# Mutating a nanobody against a RelE/StbE family toxin

The starting design is a 113-residue nanobody that sits against its target, a bacterial mRNA interferase toxin of the type II RelE/StbE family, using both its CDR loops and its framework.

Target sequence: MKLNWSSSYKRAFKRTVKINPDAQQKIITVMEKLSIDPFSLELKTHKLKGILENSWACAAGYDLRIIFNFVKNTETSEAEILLIDIGTHDQVY

Starting nanobody: QVQLQESGGGLVQAGGSLRLSCAASGNTLSGADMGWYRQAPGKEREFVAAILSFDFAIYADSVKGRFTISRDNAKNTVYLQMNSLKPEDTAVYYCASFDYGYWGQGTQVTVSS

Computed backbone of the complex, before any changes:
Amino acid sequence: MKLNWSSSYKRAFKRTVKINPDAQQKIITVMEKLSIDPFSLELKTHKLKGILENSWACAAGYDLRIIFNFVKNTETSEAEILLIDIGTHDQVY
Amino acid sequence: QVQLQESGGGLVQAGGSLRLSCAASGNTLSGADMGWYRQAPGKEREFVAAILSFDFAIYADSVKGRFTISRDNAKNTVYLQMNSLKPEDTAVYYCASFDYGYWGQGTQVTVSS
Repeated sequence: MKLNWSSSYKRAFKRTVKINPDAQQKIITVMEKLSIDPFSLELKTHKLKGILENSWACAAGYDLRIIFNFVKNTETSEAEILLIDIGTHDQVY
Repeated sequence: QVQLQESGGGLVQAGGSLRLSCAASGNTLSGADMGWYRQAPGKEREFVAAILSFDFAIYADSVKGRFTISRDNAKNTVYLQMNSLKPEDTAVYYCASFDYGYWGQGTQVTVSS
């Protein structure tokens, strides 16, 4: 499943890695898993509530969460993932 | 509080079909994101299919083209139509709610060669 980087995700990823450089490889590994099997149990993928209703979260190690949406490509009819945000539990909830 | 009950499992020969049902009580499935997982003996539970709130379906590669997930909001039920069954599809099948993290108790599907 294709991953699309939003501008907000690009900024959040850069900030997160600057603060904790050791997290970069884990985040990339989780993103690869998300593209292959977004509902794998190890990702703990779940739907968000409140202001983030209709968005999803998965675990990215180091108390980090990746926030994303499922989107449909209108030309191919395939599902893609739009990456929205990354941060600690308190930062994204 | 949501309670999920799977049904429709059984013994079927390879090439056969089954339809699994997941009935919910305690809350509506209308607009909910629901899924099916399965666990074969000695293996970890694995993803099979999901139906999202706008009726968009996502399938594991191993079941694409053979399985169809659907929803009937009037019956508060999610279905998994399984066609062209193979011995490798033998597992306990679990219904799941992504909204609440609830699982059903599972229904056994056995595909004989």

Residues are numbered sequentially along each chain, not by an antibody scheme. The nanobody's Tyr37, Phe47, Ala50, Ile58 and Phe98 gather around target Phe39, a loop residue, while its framework covers target Leu41. CDR2 lies against the target's Trp56, Phe70 and Ala79, and the nanobody's Asp33 and Asp99 form salt bridges with target Lys47.

All structures and binding effects here come from computation rather than measurement. Each design mutates the running best, initially the starting nanobody, and is compared with it.

## 1. What does arginine do at position 98?

The mutation p.Phe98Arg replaces a CDR3 ring that packs against target Phe39 and Trp56. The design is predicted to bind far more weakly, and no reliable pose emerges. A charged side chain probably suits this aromatic patch poorly.

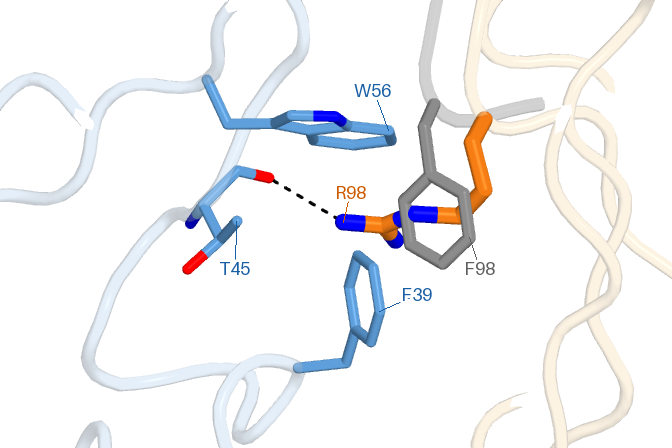
Position 98 in p.Phe98Arg, with the old side chain gray, the new one orange, and target Phe39, Thr45 and Trp56 blue. Here and below, any dashes link polar atoms that lie close in one sampled model; only those that persist from model to model count as bonds in the text.

## 2. How does aspartate fare there?

With p.Phe98Asp, the ring touching target Phe39 and Trp56 becomes a short acid. The result is a large predicted loss, with the nanobody's placement uncertain. Since both charges fare badly, the site seems to need nonpolar surface.

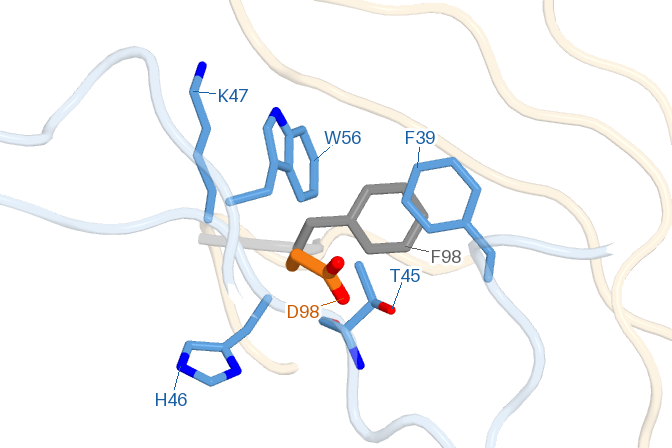
The p.Phe98Asp site with target Phe39, Lys47 and Trp56.

## 3. What follows from an acid at position 100?

In CDR3, p.Tyr100Glu replaces a tyrosine with no consistent target contact. Predicted binding is about the same. The glutamate only grazes target Lys49, apparently too little for their opposite charges to matter.

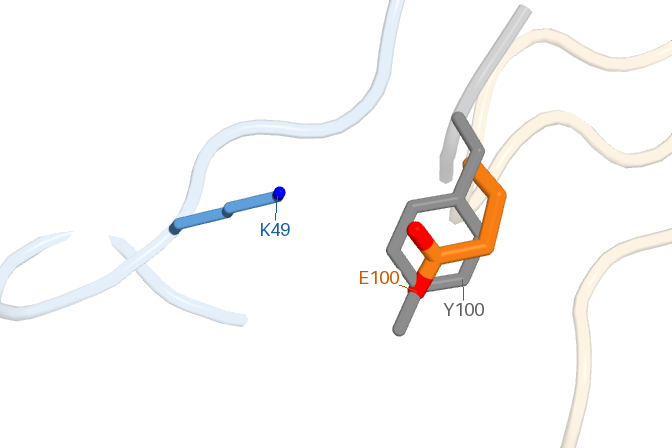
The p.Tyr100Glu site with target Lys49.

## 4. What if position 98 is aliphatic?

The mutation p.Phe98Ile puts a branched hydrocarbon where the ring meets target Phe39 and Trp56. The design performs comparably in silico, so the starting nanobody stays the running best. Isoleucine keeps both contacts, suggesting that hydrophobicity matters more than aromaticity. Elsewhere, the nanobody's Asp99 loses its salt bridge, while its Ser53 gains a hydrogen bond to target Lys47 and its Phe47 reaches target Asp37.

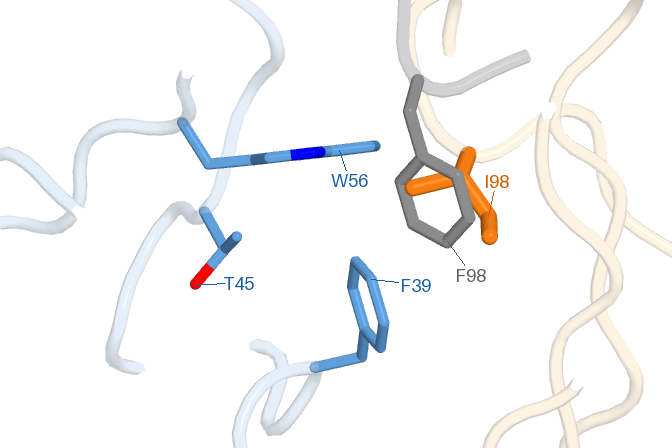
The p.Phe98Ile site with target Phe39, Thr45 and Trp56.

## 5. What happens without a side chain at position 99?

The mutation p.Asp99Gly removes a CDR3 salt bridge to target Lys47. This design underperforms badly in silico and has no dependable pose. Lost charge pairing may contribute, but design 4 tolerates losing that bridge, so glycine may also loosen the loop.

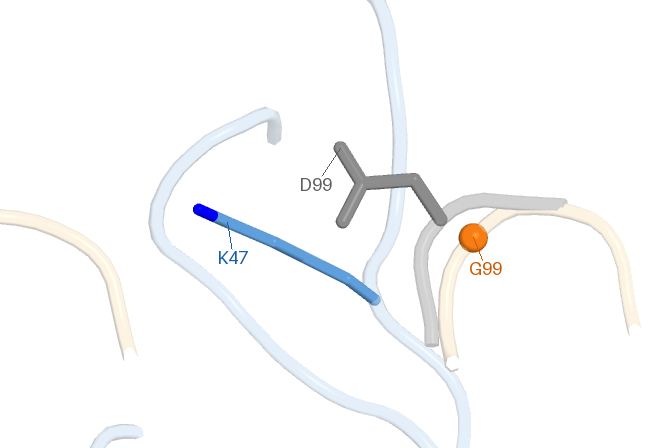
The p.Asp99Gly site with target Lys47.

## 6. How does isoleucine compare with phenylalanine at position 56?

In CDR2, p.Phe56Ile replaces a ring that rests on target Ala79. The design is predicted to bind more tightly and becomes the running best. Isoleucine lies against target Phe70, Val71 and Lys72, so its compact, branched shape probably fits this strand more closely.

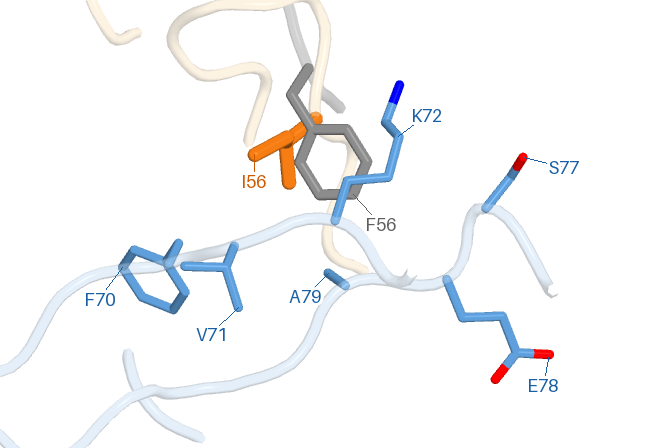
The p.Phe56Ile site with target Phe70, Val71, Lys72 and Ala79.

## 7. What do mutations at positions 54 and 98 do together?

This design combines p.Phe54Gly and p.Phe98Trp. Phe54 in CDR2 hydrogen-bonds to target Lys72 through the backbone, and Phe98 touches target Phe39 and Trp56. The pair brings a predicted gain, and both are carried forward.

Gly54 keeps the backbone bond. Trp98 keeps both aromatic partners and adds target Lys47, although the nanobody's Ile58 leaves target Phe39. The broader ring may fill the patch better, but neither mutation is tested alone, so neither can take the credit.

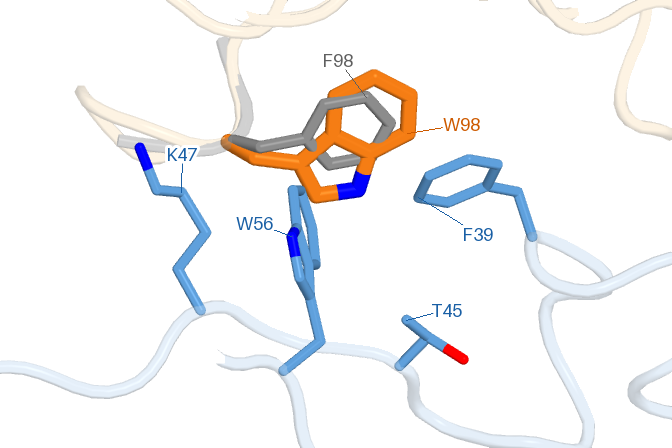
The p.Phe98Trp site with target Phe39, Lys47 and Trp56.

## 8. What does a positive charge do at position 53?

The mutation p.Ser53Arg lengthens a CDR2 residue that has no stable contact with the target. Predicted binding hardly moves. Arginine comes near the similarly charged target Lys47, but any repulsion seems small, perhaps because both side chains are flexible.

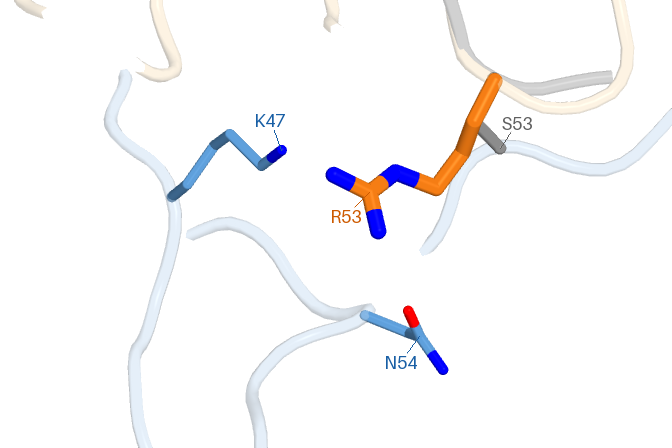
The p.Ser53Arg site with target Lys47 and Asn54.

## 9. Does the hydroxyl at position 100 matter?

With p.Tyr100Phe, a ring that does not regularly touch the target loses its hydroxyl. No clear predicted gain or loss follows. Phenylalanine also stays off the target, which probably explains the tie.

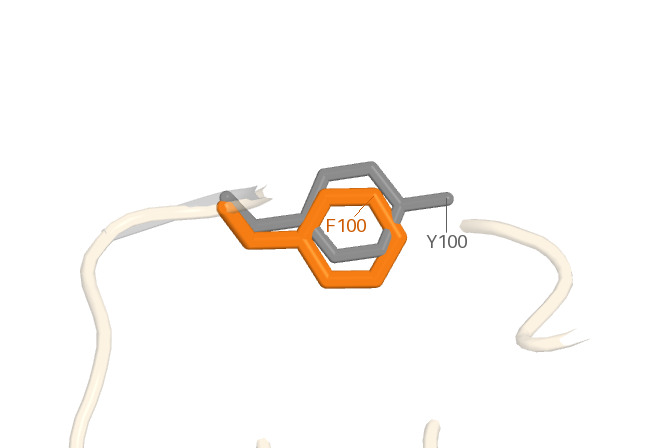
The p.Tyr100Phe site, with no target residue near enough to draw.

## 10. What does glycine do at position 55?

The mutation p.Asp55Gly removes a CDR2 acid that just brushes target Lys72. In silico the design is level with the running best, which stays in place. Glycine keeps the faint contact, suggesting that the acid adds little. The nanobody's Leu52 loses touch with target Phe39 at no evident cost.

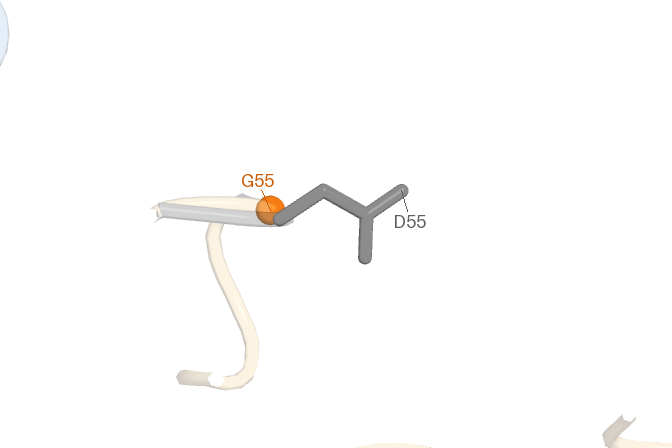
The p.Asp55Gly site, with no target residue within drawing range.

## 11. How does methionine fare at position 58?

In CDR2, p.Ile58Met replaces a branched residue lying against target Met1 and Phe70. The design is predicted to bind more weakly. Methionine keeps both partners and adds target Phe39 and Ala79, so the contacts do not explain the loss. Fixing its flexible chain in place may carry a cost.

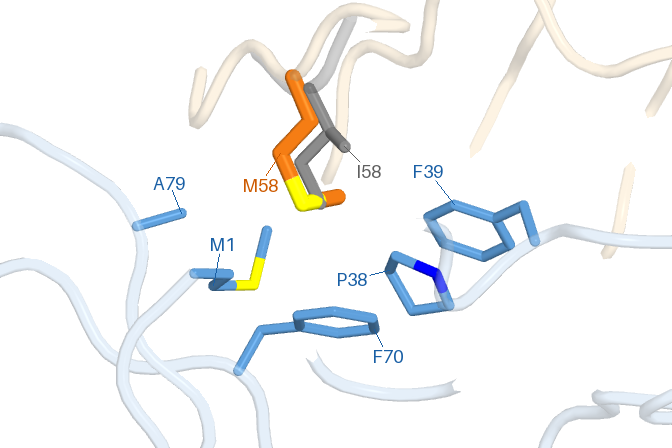
The p.Ile58Met site with target Met1, Phe39, Phe70 and Ala79.

## 12. What does tyrosine do at position 56?

The mutation p.Ile56Tyr replaces an isoleucine that, in this comparison, touches target Phe70, Lys72 and Ala79. A predicted loss results. Tyrosine reaches only Ala79, like the original phenylalanine, and the nanobody's Leu52 slips off target Phe39. Aromatic rings seem too bulky to settle against the strand.

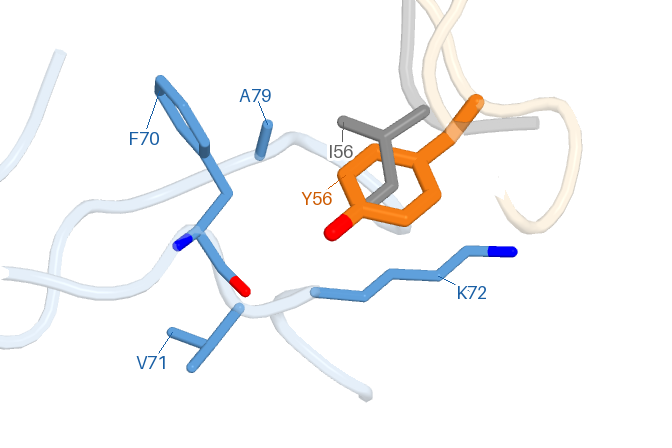
The p.Ile56Tyr site with target Phe70, Val71, Lys72 and Ala79.

## 13. And tyrosine at position 58?

With p.Ile58Tyr, a ring takes the place of the isoleucine on target Met1 and Phe70. The design underperforms in silico. Tyrosine touches the target's Met1, Pro38 and Phe39 and hydrogen-bonds to the backbone of its Ile36, but leaves Phe70. Methionine keeps Phe70 and also loses, so isoleucine's shape may matter more than any single contact.

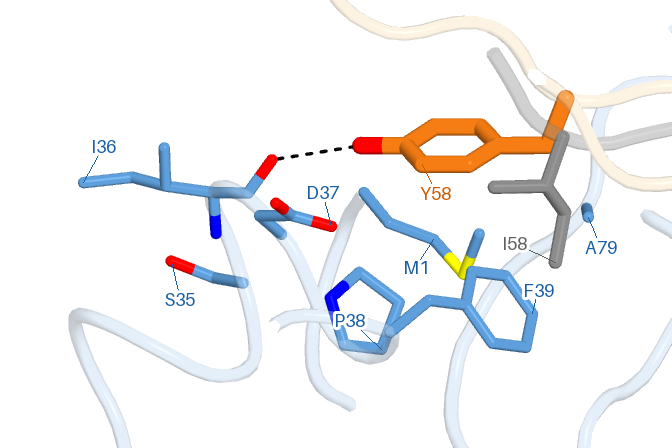
The p.Ile58Tyr site with target Met1, Ile36, Pro38 and Phe39.

## 14. What does proline do at position 33?

In CDR1, p.Asp33Pro replaces an acid that touches target Lys47 and Trp56 and forms a salt bridge with the lysine. Binding is predicted to be weaker. Proline still touches both residues but cannot pair with the charge, a likely cause of the loss. The nanobody's Trp98 also parts from target Lys47.

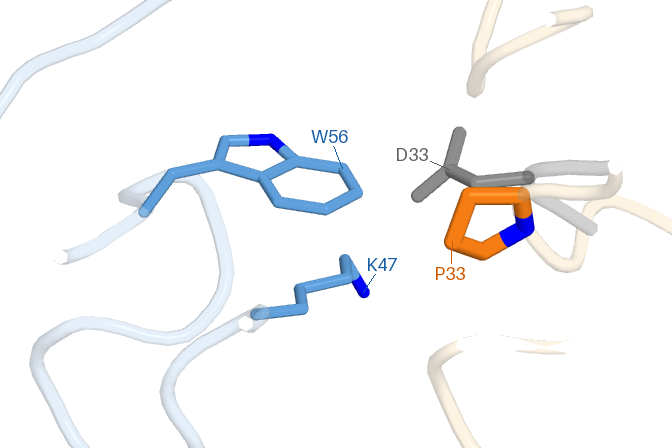
The p.Asp33Pro site with target Lys47 and Trp56.

## 15. How does a neutral polar residue fare at position 98?

The mutation p.Trp98Asn puts a small amide where tryptophan spans target Phe39, Lys47 and Trp56. The predicted loss is large. Asparagine retains only Trp56. The nanobody's Ile58 regains target Phe39, but its Tyr37 and Arg45 leave target Leu41, and Tyr37 loses its hydrogen bond to the Phe39 backbone. A hydrophobic residue at 98 appears to help seat the framework too.

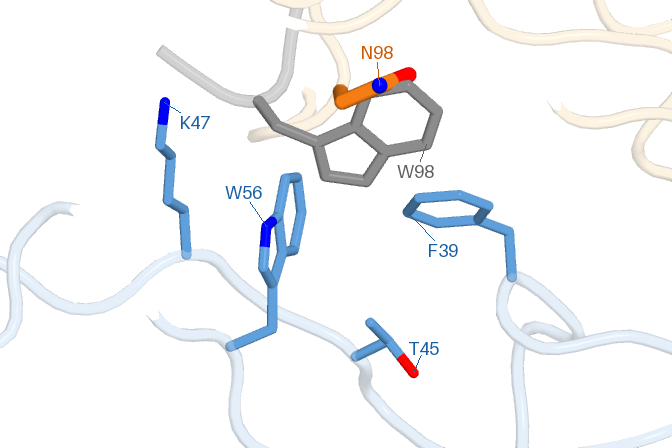
The p.Trp98Asn site with target Phe39, Lys47 and Trp56.

## 16. What does arginine do at position 52?

In CDR2, p.Leu52Arg replaces a leucine nestled among target Phe39, Trp56 and Phe70. This design is predicted to bind much more weakly. Arginine keeps Trp56 and Phe70 but loses Phe39, which the nanobody's Ile58 picks up. Design 10 tolerates losing that contact, so placing a charge among aromatic rings is the likelier cause.

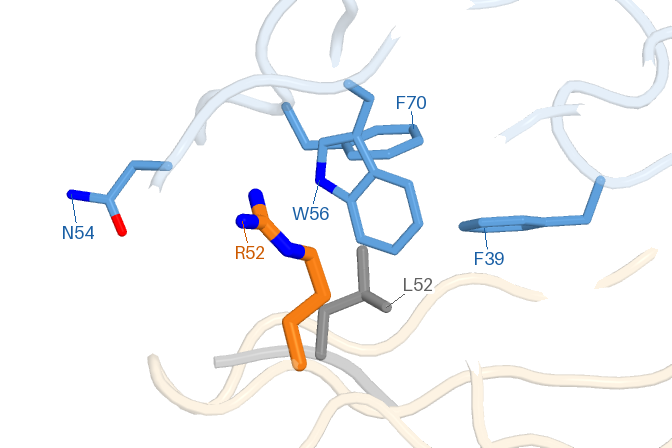
The p.Leu52Arg site with target Phe39, Trp56 and Phe70.

## 17. What does extra bulk do at position 57?

The mutation p.Ala57Ile enlarges a CDR2 residue with no lasting target contact. The design outperforms the running best in silico and takes its place. Isoleucine only skims target Ala79, but the nanobody's Asp55 gains a backbone hydrogen bond to target Lys72. The benefit may be indirect, with the branched residue steadying CDR2.

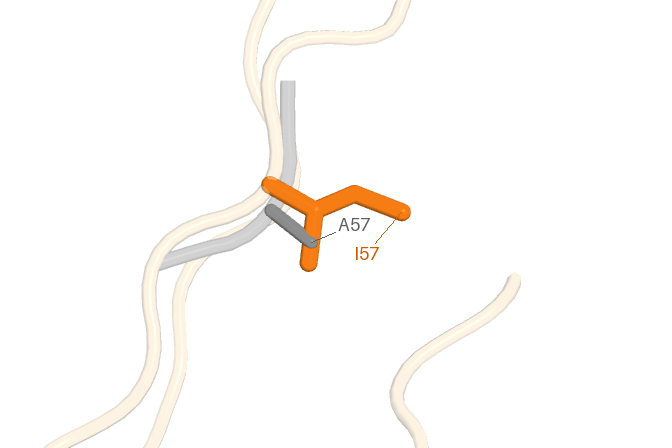
The p.Ala57Ile site, with no target residue close enough to show.

## 18. What do mutations at positions 33 and 56 do together?

Here p.Asp33Gly accompanies p.Ile56Tyr. Asp33 touches target Trp56 and forms a salt bridge with target Lys47, while Ile56 rests on target Phe70, Val71 and Lys72. The design underperforms by a wide margin in silico, and its pose is unresolved. Tyrosine alone gives a smaller loss in design 12, so removing the acid may compound it, though p.Asp33Gly is never tested alone.

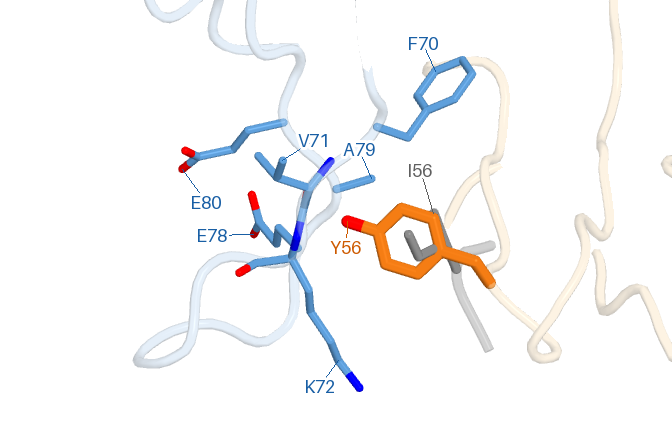
The p.Ile56Tyr site with target Phe70, Val71, Lys72 and Ala79.

## 19. What does phenylalanine do at position 100 in this background?

The mutation p.Tyr100Phe is now made with Ile57 present, and the tyrosine still has no regular target contact. Predicted binding is essentially unchanged, so the mutation is not kept. Phenylalanine finds no steady partner either, consistent with a position outside the interface.

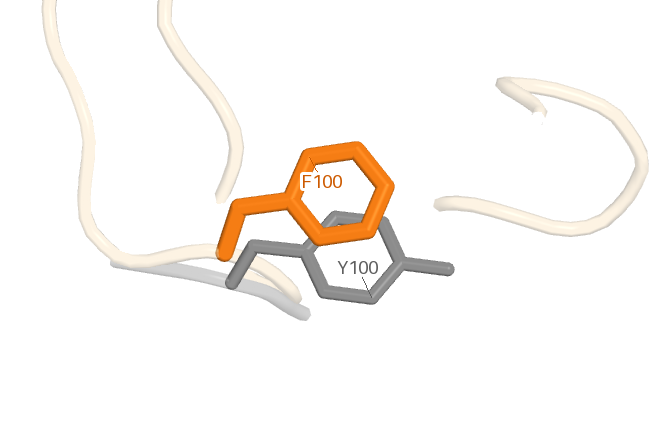
The p.Tyr100Phe site, with no nearby target residue to draw.

## What does this target want from a binder?

The best overall is design 17, carrying p.Phe54Gly, p.Phe56Ile, p.Ala57Ile and p.Phe98Trp. It is predicted to bind far more tightly than the starting nanobody, with a confidently modelled interface.

Final nanobody: QVQLQESGGGLVQAGGSLRLSCAASGNTLSGADMGWYRQAPGKEREFVAAILSGDIIIYADSVKGRFTISRDNAKNTVYLQMNSLKPEDTAVYYCASWDYGYWGQGTQVTVSS

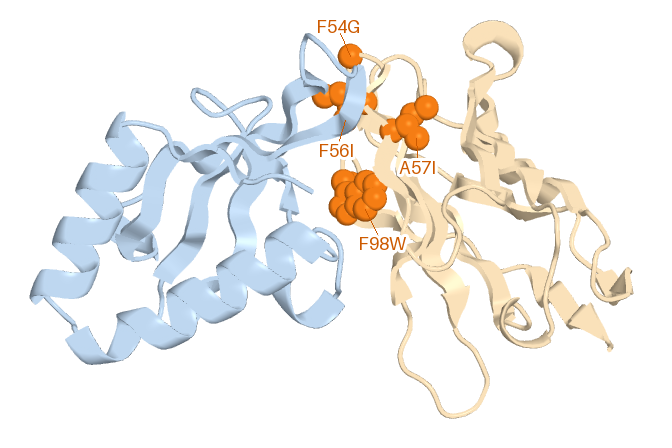
The whole final complex, with the target pale blue, the nanobody pale orange and side chains that differ from the start as orange spheres.

The predictions favor hydrophobic cover for target Phe39, Trp56 and Phe70. On the nanobody, that means leucine at 52 and a sizeable nonpolar residue at 98, where phenylalanine and isoleucine are comparable and tryptophan belongs to an improved pair. They also favor isoleucine at 56, 57 and 58, and aspartates at 33 and 99 facing target Lys47. The nanobody's Tyr37, Arg45 and Trp103 cover target Leu41, and its Phe47 and Ala50 meet target Phe39, though none of these is varied. Positions 53, 55 and 100 tolerate the mutations tried.

The predictions argue against charged or small polar residues at 98, arginine at 52, aromatic rings at 56, methionine or tyrosine at 58, and giving up either aspartate facing target Lys47.